# Fitting a helical minibinder to proteasome assembly chaperone 2

A surface built largely from strands and loops asks two things of a binder: its exposed nonpolar side chains need covering, and any backbone groups that lose their water need new hydrogen-bond partners. The site considered here, on proteasome assembly chaperone 2 from Agaricomycetidae, poses this problem to a 90-residue helical minibinder. All structures, and all verdicts on whether a swap strengthens, weakens or preserves binding, are computed rather than measured.

Target sequence, possibly a single domain: MAAASQGNSSLISVTSKYVAPSGPSLPALALQITSLVGSYMIWVGVTNQPPESVQNAARSGVLCRDWACAMPAPPGHAGFGPATSLFRSSGSDVSFSMAQRLARRFHRQIFLSVDVPATLLSTPRGSHLLFDAEKGIVAALSSLGEHGQEVS

Starting binder: SQRRENIILALRDAIVILRQIADFLDEDDRDEVEDILDKLQELVDDDDDDDGDDEIIELIKKVIKLLEKSDAKPIQAMRKIFEEIADQLQ

Binder helices 1 and 4 face the site. At one end they meet the target's L11, I12 and V14, in the middle its M41, W67 and F111, and further along its C64, L86 and F87. Each design is made from the best design so far and compared with it, and every swap is in the binder.

## 1. A10→E and Q20→L

Swapping A10→E and Q20→L is predicted to strongly disfavor binding. In the starting design, A10 rests against target I12, and Q20 against target C64 and F87. The variant finds no reliable binding mode. Glutamate may be too large and polar for the space beside I12, but its effect cannot be separated from the loss of the glutamine amide.

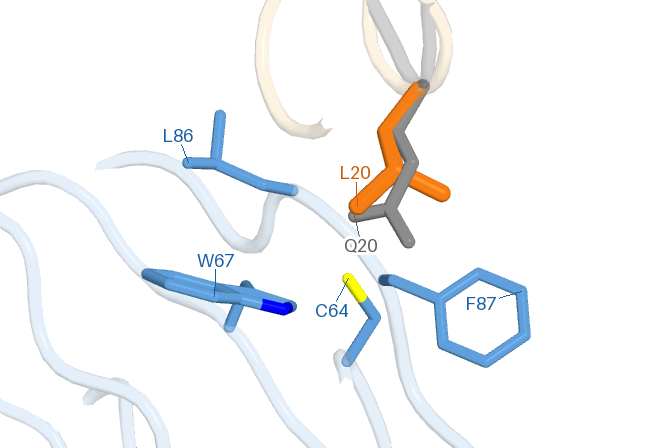
Q20→L laid onto the earlier pose near target C64, W67, L86 and F87, with the old side chain gray, the new one orange and target residues blue. These views use one predicted model apiece and draw its polar contacts as dashes; a bond that most other predictions lack is treated as absent in the text.

## 2. N6→L and A77→I

Predicted affinity for the N6→L, A77→I variant goes down sharply. N6 lies against target V14, and A77, in helix 4, against target F111. Larger hydrocarbons might seem suited to such neighbors, yet the model cannot place this binder with confidence. One or both positions may lack the room.

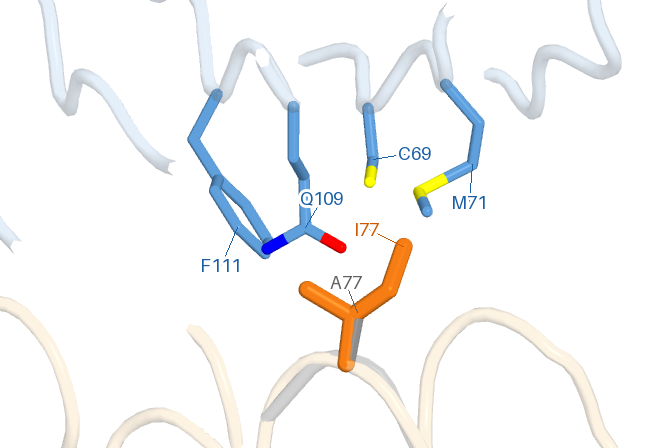
A77→I laid onto the earlier pose, beside target C69, M71, Q109 and F111.

## 3. I17→L and E84→Y

In terms of binding, I17→L with E84→Y presumably makes the binder far inferior to the best design so far. I17 contacts target W67 and F111. E84 lies along target I12, L36 and V37 and hydrogen-bonds to the V37 backbone. No dependable pose remains. Removing the carboxylate is the more drastic chemical change and a plausible cause.

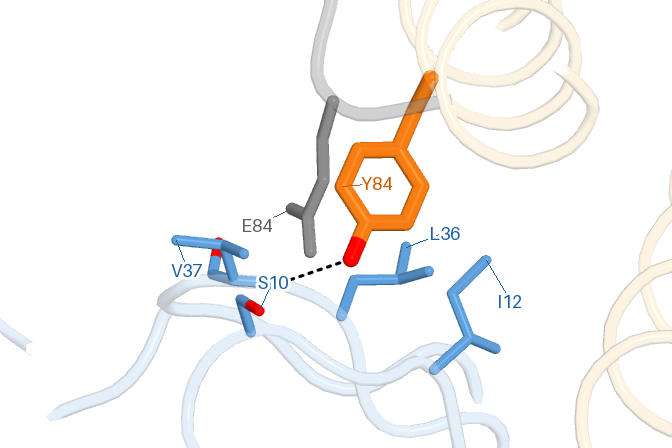
E84→Y beside target S10, I12, L36 and V37.

## 4. Q20→A and E84→F

Together, Q20→A and E84→F are expected to weigh heavily against binding, and the placement is again uncertain. Alanine gives up most of the reach toward target C64 and F87. Phenylalanine suits nonpolar neighbors in principle, but offers the backbone of target V37 no hydrogen bond.

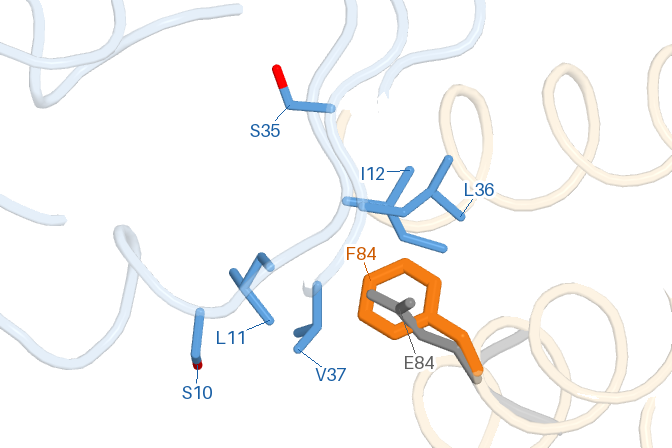
E84→F laid onto the earlier pose, near target I12, L36 and V37.

## 5. Q20→R and E84→V

With Q20→R and E84→V, computed affinity goes down, and no convincing complex forms. Arginine brings length and positive charge to the area of target C64 and F87, while valine is short and cannot bond to the target's V37 backbone. The three replacements for E84 all lack its carboxylate, suggesting that it matters, although each comes with a second swap.

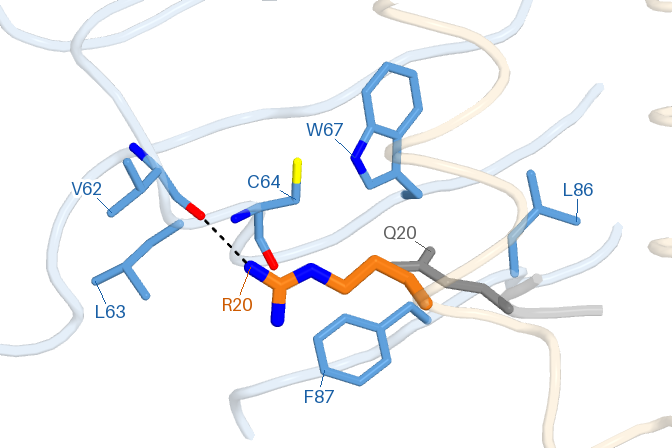
Q20→R among target L63, C64, W67 and F87.

## 6. L9→Y and Q88→F

The L9→Y, Q88→F binder is predicted to be inferior to the best design so far. L9 covers target V14. Q88 hydrogen-bonds to the backbone of target S10 and I12 while lying against L11 and I12. A phenyl ring cannot make those bonds, and tyrosine may crowd V14, though the pose is too uncertain to confirm either idea.

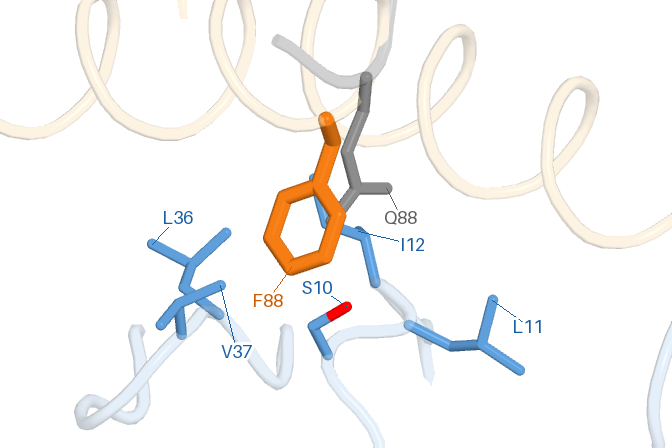
Q88→F beside target S10, L11 and I12.

## 7. F24→Y and I81→L

In the calculation, F24→Y with I81→L disfavors binding and leaves the docking unresolved. F24 only grazes target T84, whereas I81 sits on target M41 and F111. Leucine has the volume of isoleucine but branches farther from the backbone, which could spoil a close fit. The added hydroxyl at position 24 may also contribute.

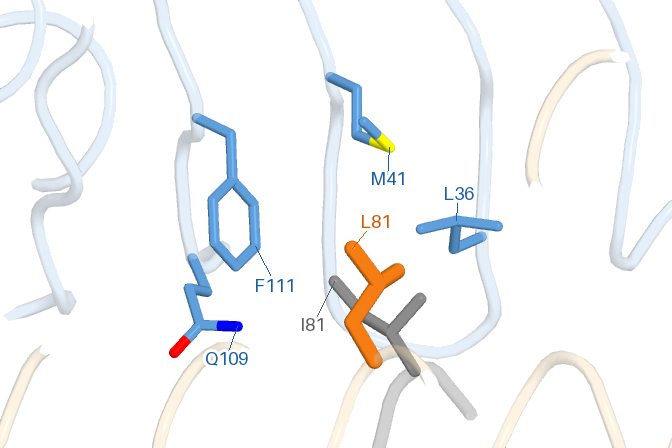
I81→L near target L36, M41, Q109 and F111.

## 8. A10→Y and Q20→Y

Predicted affinity falls steeply for A10→Y with Q20→Y. The former contacts, with target I12 and with target C64 and F87, give way to an ill-defined complex. Like glutamate earlier, tyrosine is much larger than A10, so helix 1 may need a small residue here to approach the target. Both tests also alter Q20, however.

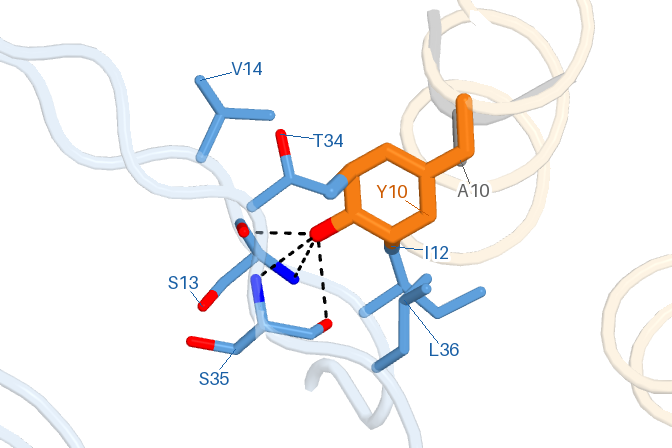
A10→Y near target I12, V14, T34 and L36.

## 9. Q20→I and Q88→L

Q20→I with Q88→L presumably leaves the binder far weaker than the best design so far. Both swaps trade an amide for a hydrocarbon, and the model settles on no trustworthy arrangement. Leucine could in principle cover target L11 and I12, but cannot supply Q88's backbone hydrogen bonds.

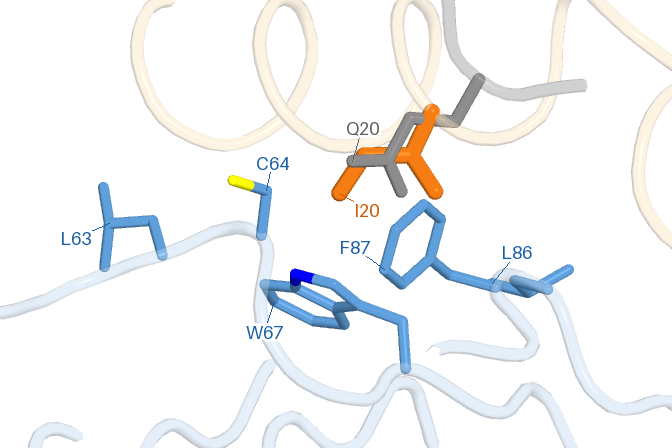
Q20→I beside target C64, W67, L86 and F87.

## 10. K73→Q and Q88→D

K73→Q and Q88→D have a roughly neutral influence on predicted binding. Position 73 stays peripheral, brushing target P82 and now M71 too. D88 loses the bond to target S10 and the contact with L11, but still lies against I12 and bonds to its backbone. Keeping that bond may be enough. With no gain, the starting design remains the best.

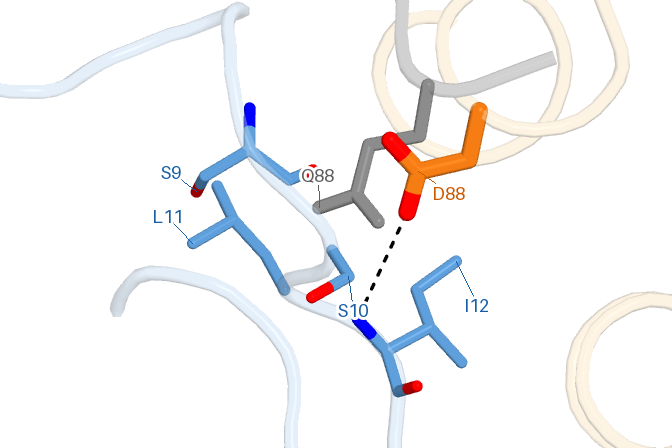
Q88→D beside target S9, S10, L11 and I12.

## 11. N6→V and F24→Y

Computed affinity for the N6→V, F24→Y variant drops greatly, with no well-defined pose. Valine, like leucine before it, removes the polar group beside target V14, and it is also a poor helix former. Tyrosine 24, near target T84, has appeared in another weakened design, so either swap could be responsible.

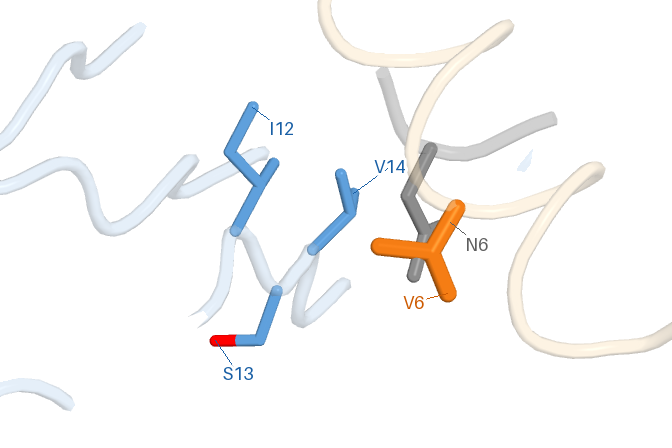
N6→V next to target I12, S13 and V14.

## 12. K73→P and A77→Y

K73→P with A77→Y is expected to make the binder inferior to the best design so far. P73 loses the faint contact with target P82, while Y77 keeps target F111 and reaches C69. Binder I17 gains target M41, but binder R12 comes near the like-charged target R59. The added packing does not pay off, perhaps because of that repulsion, the ring's bulk or proline's effect on helix 4.

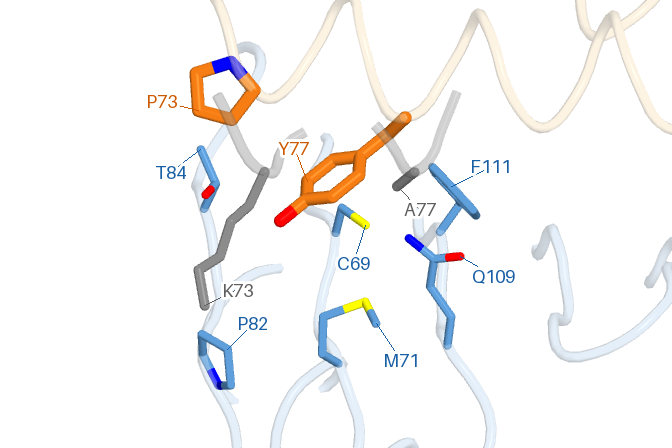
A77→Y and K73→P with target C69, M71, P82 and F111.

## 13. L9→I and D48→P

L9→I with D48→P is predicted to favor binding. I9 covers target V14 as leucine did, and position 48, in a loop, has no lasting target contact before or after. Binder R12 again approaches target R59, so that repulsion is evidently tolerable. The contacts do not explain the gain; isoleucine may fit better, or proline may stiffen the loop. Both swaps are carried forward.

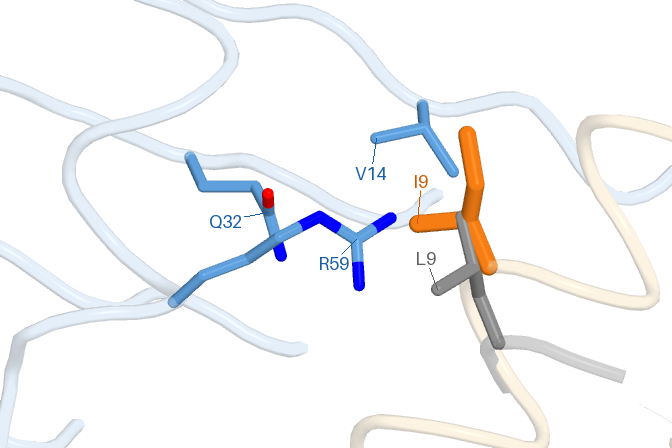
L9→I near target V14, Q32 and R59.

## 14. D13→V and I17→L

Predicted affinity for the D13→V, I17→L variant goes up markedly. In the best design so far, D13 hydrogen-bonds to target Q32. V13 gives up that bond and nestles against target M41, V62 and W67. Position 17 keeps W67 while shifting from target M41 and L63 to F87 and F111.

A carboxylate is costly to strip of water, so replacing it with a hydrocarbon in this oily patch plausibly outweighs the lost bond. The two contributions are not separated, and both swaps are kept.

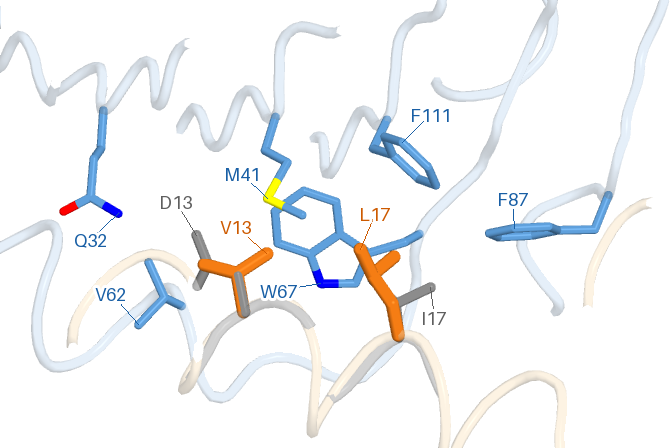
I17→L and D13→V, with the old binder laid onto the new pose, among target Q32, M41, V62, W67, F87 and F111.

## 15. L17→Y and Q20→E

L17→Y with Q20→E presumably puts the binder on par with the best design so far. Y17 keeps target W67 and F111, exchanges F87 for M41 and hydrogen-bonds to S113. E20 touches target C64 and W67, but lacks the bond that Q20 now makes to the W67 backbone. Binder I21, F24 and K73 pick up target W67, F87 and L86, respectively, while binder V13 loses W67. Gains and losses seem to cancel, and neither swap is adopted.

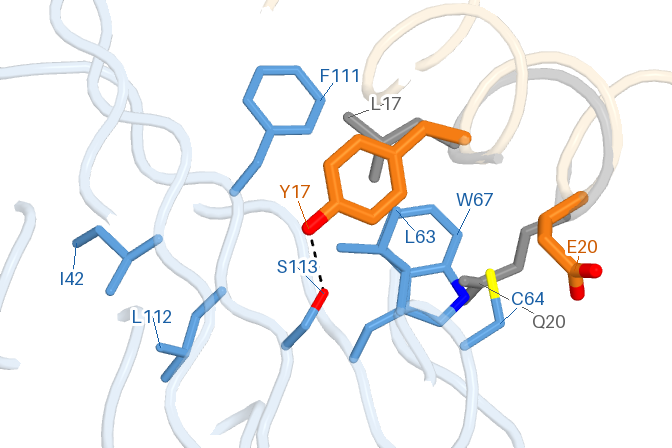
L17→Y and Q20→E near target C64, W67, F111 and S113.

## 16. L17→V and A77→Y

The model has L17→V with A77→Y strongly disfavoring binding. The shorter V17 retains target W67 but loses F87 and F111. Where A77 only skims target L86 and Q109, Y77 reaches C69, M71 and F111. Binder I21 gains target L86, but Q20 loses its bond to the target backbone. Every enlargement of A77 has accompanied a decline, so its bulk may be as responsible as the thinner packing at position 17.

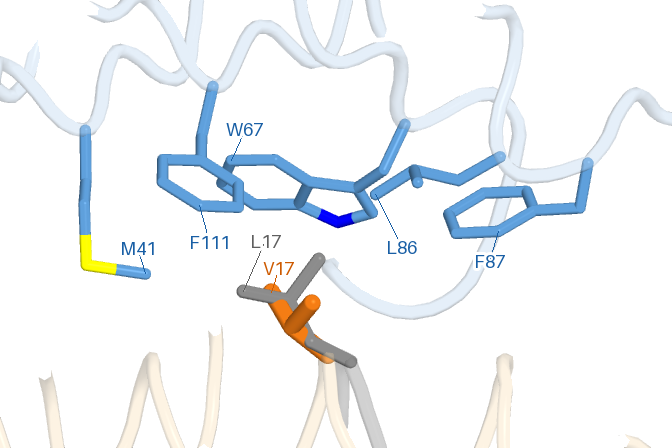
L17→V among target M41, W67, F87 and F111.

## 17. L17→M and Q88→A

Expected affinity goes down a long way with L17→M and Q88→A. Methionine still covers target W67 and F111, taking M41 in place of F87. Alanine loses the backbone bonds to target S10 and I12 and is left only brushing them. That loss is the likelier cause, consistent with the declines for phenylalanine and leucine at position 88, though methionine's flexibility may add a cost.

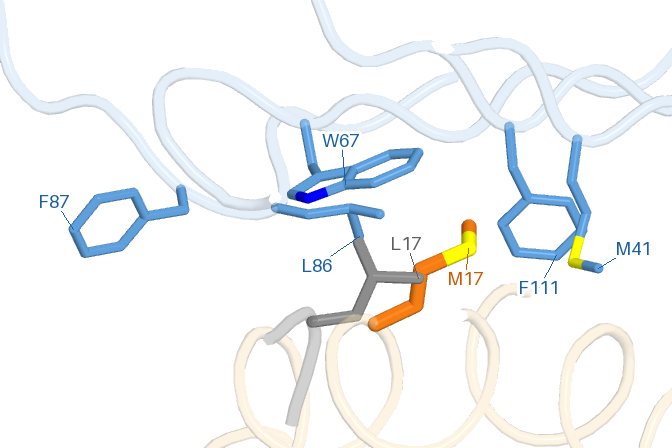
L17→M among target M41, W67, F87 and F111.

## 18. N6→D and L17→I

N6→D with L17→I leaves the binder about equal in predicted binding to the best design so far, and neither swap is kept. N6 lies along target I12, S13 and V14; D6 loses I12 but hydrogen-bonds to the V14 backbone. Binder A10 also loses target I12. I17 reaches the same target W67, F87 and F111 as leucine. This hints that D13→V supplies most of the gain in design 14, although the swap at position 6 clouds the comparison.

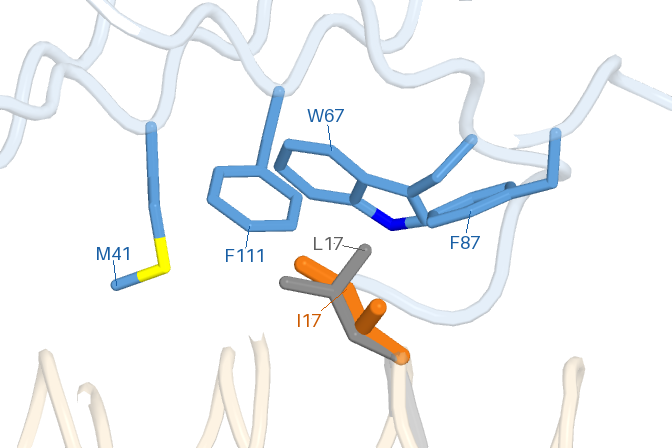
L17→I among target M41, W67, F87 and F111.

## What this target asks of a binder

The best design overall is design 14, carrying L9→I, D13→V, I17→L and D48→P. It is predicted to bind far better than the start, with a confidently modelled interface.

Final binder: SQRRENIIIALRVAIVLLRQIADFLDEDDRDEVEDILDKLQELVDDDPDDDGDDEIIELIKKVIKLLEKSDAKPIQAMRKIFEEIADQLQ

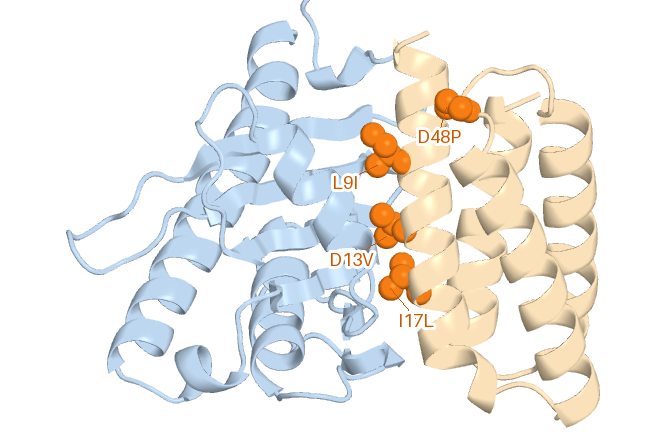
The final complex, with the target pale blue, the binder pale orange and side chains that differ from the start as orange spheres.

Because every design changes two residues, preferences at single positions are inferences. The predictions favor a nonpolar center. Binder V13 covers target M41, V62 and W67, and binder L17 meets the target's aromatic W67, F87 and F111. Isoleucine or tyrosine also appears acceptable at position 17, whereas valine and methionine occur only in much weaker designs. Binder I81 and M78 reach target F111 from helix 4, and binder I9 covers target V14.

Around this center, the predictions favor polar side chains that can bond to the target's backbone: glutamate at binder position 84 for V37, glutamine at 88 for S10 and I12, and glutamine at 20 for W67. Aspartate at 88 and glutamate at 20 seem tolerated, and position 6 suits asparagine or aspartate. The changes to avoid, on this computed evidence, are replacing these polar residues with hydrophobic ones, enlarging the alanines at 10 and 77, and placing a carboxylate at 13 against the target's nonpolar patch.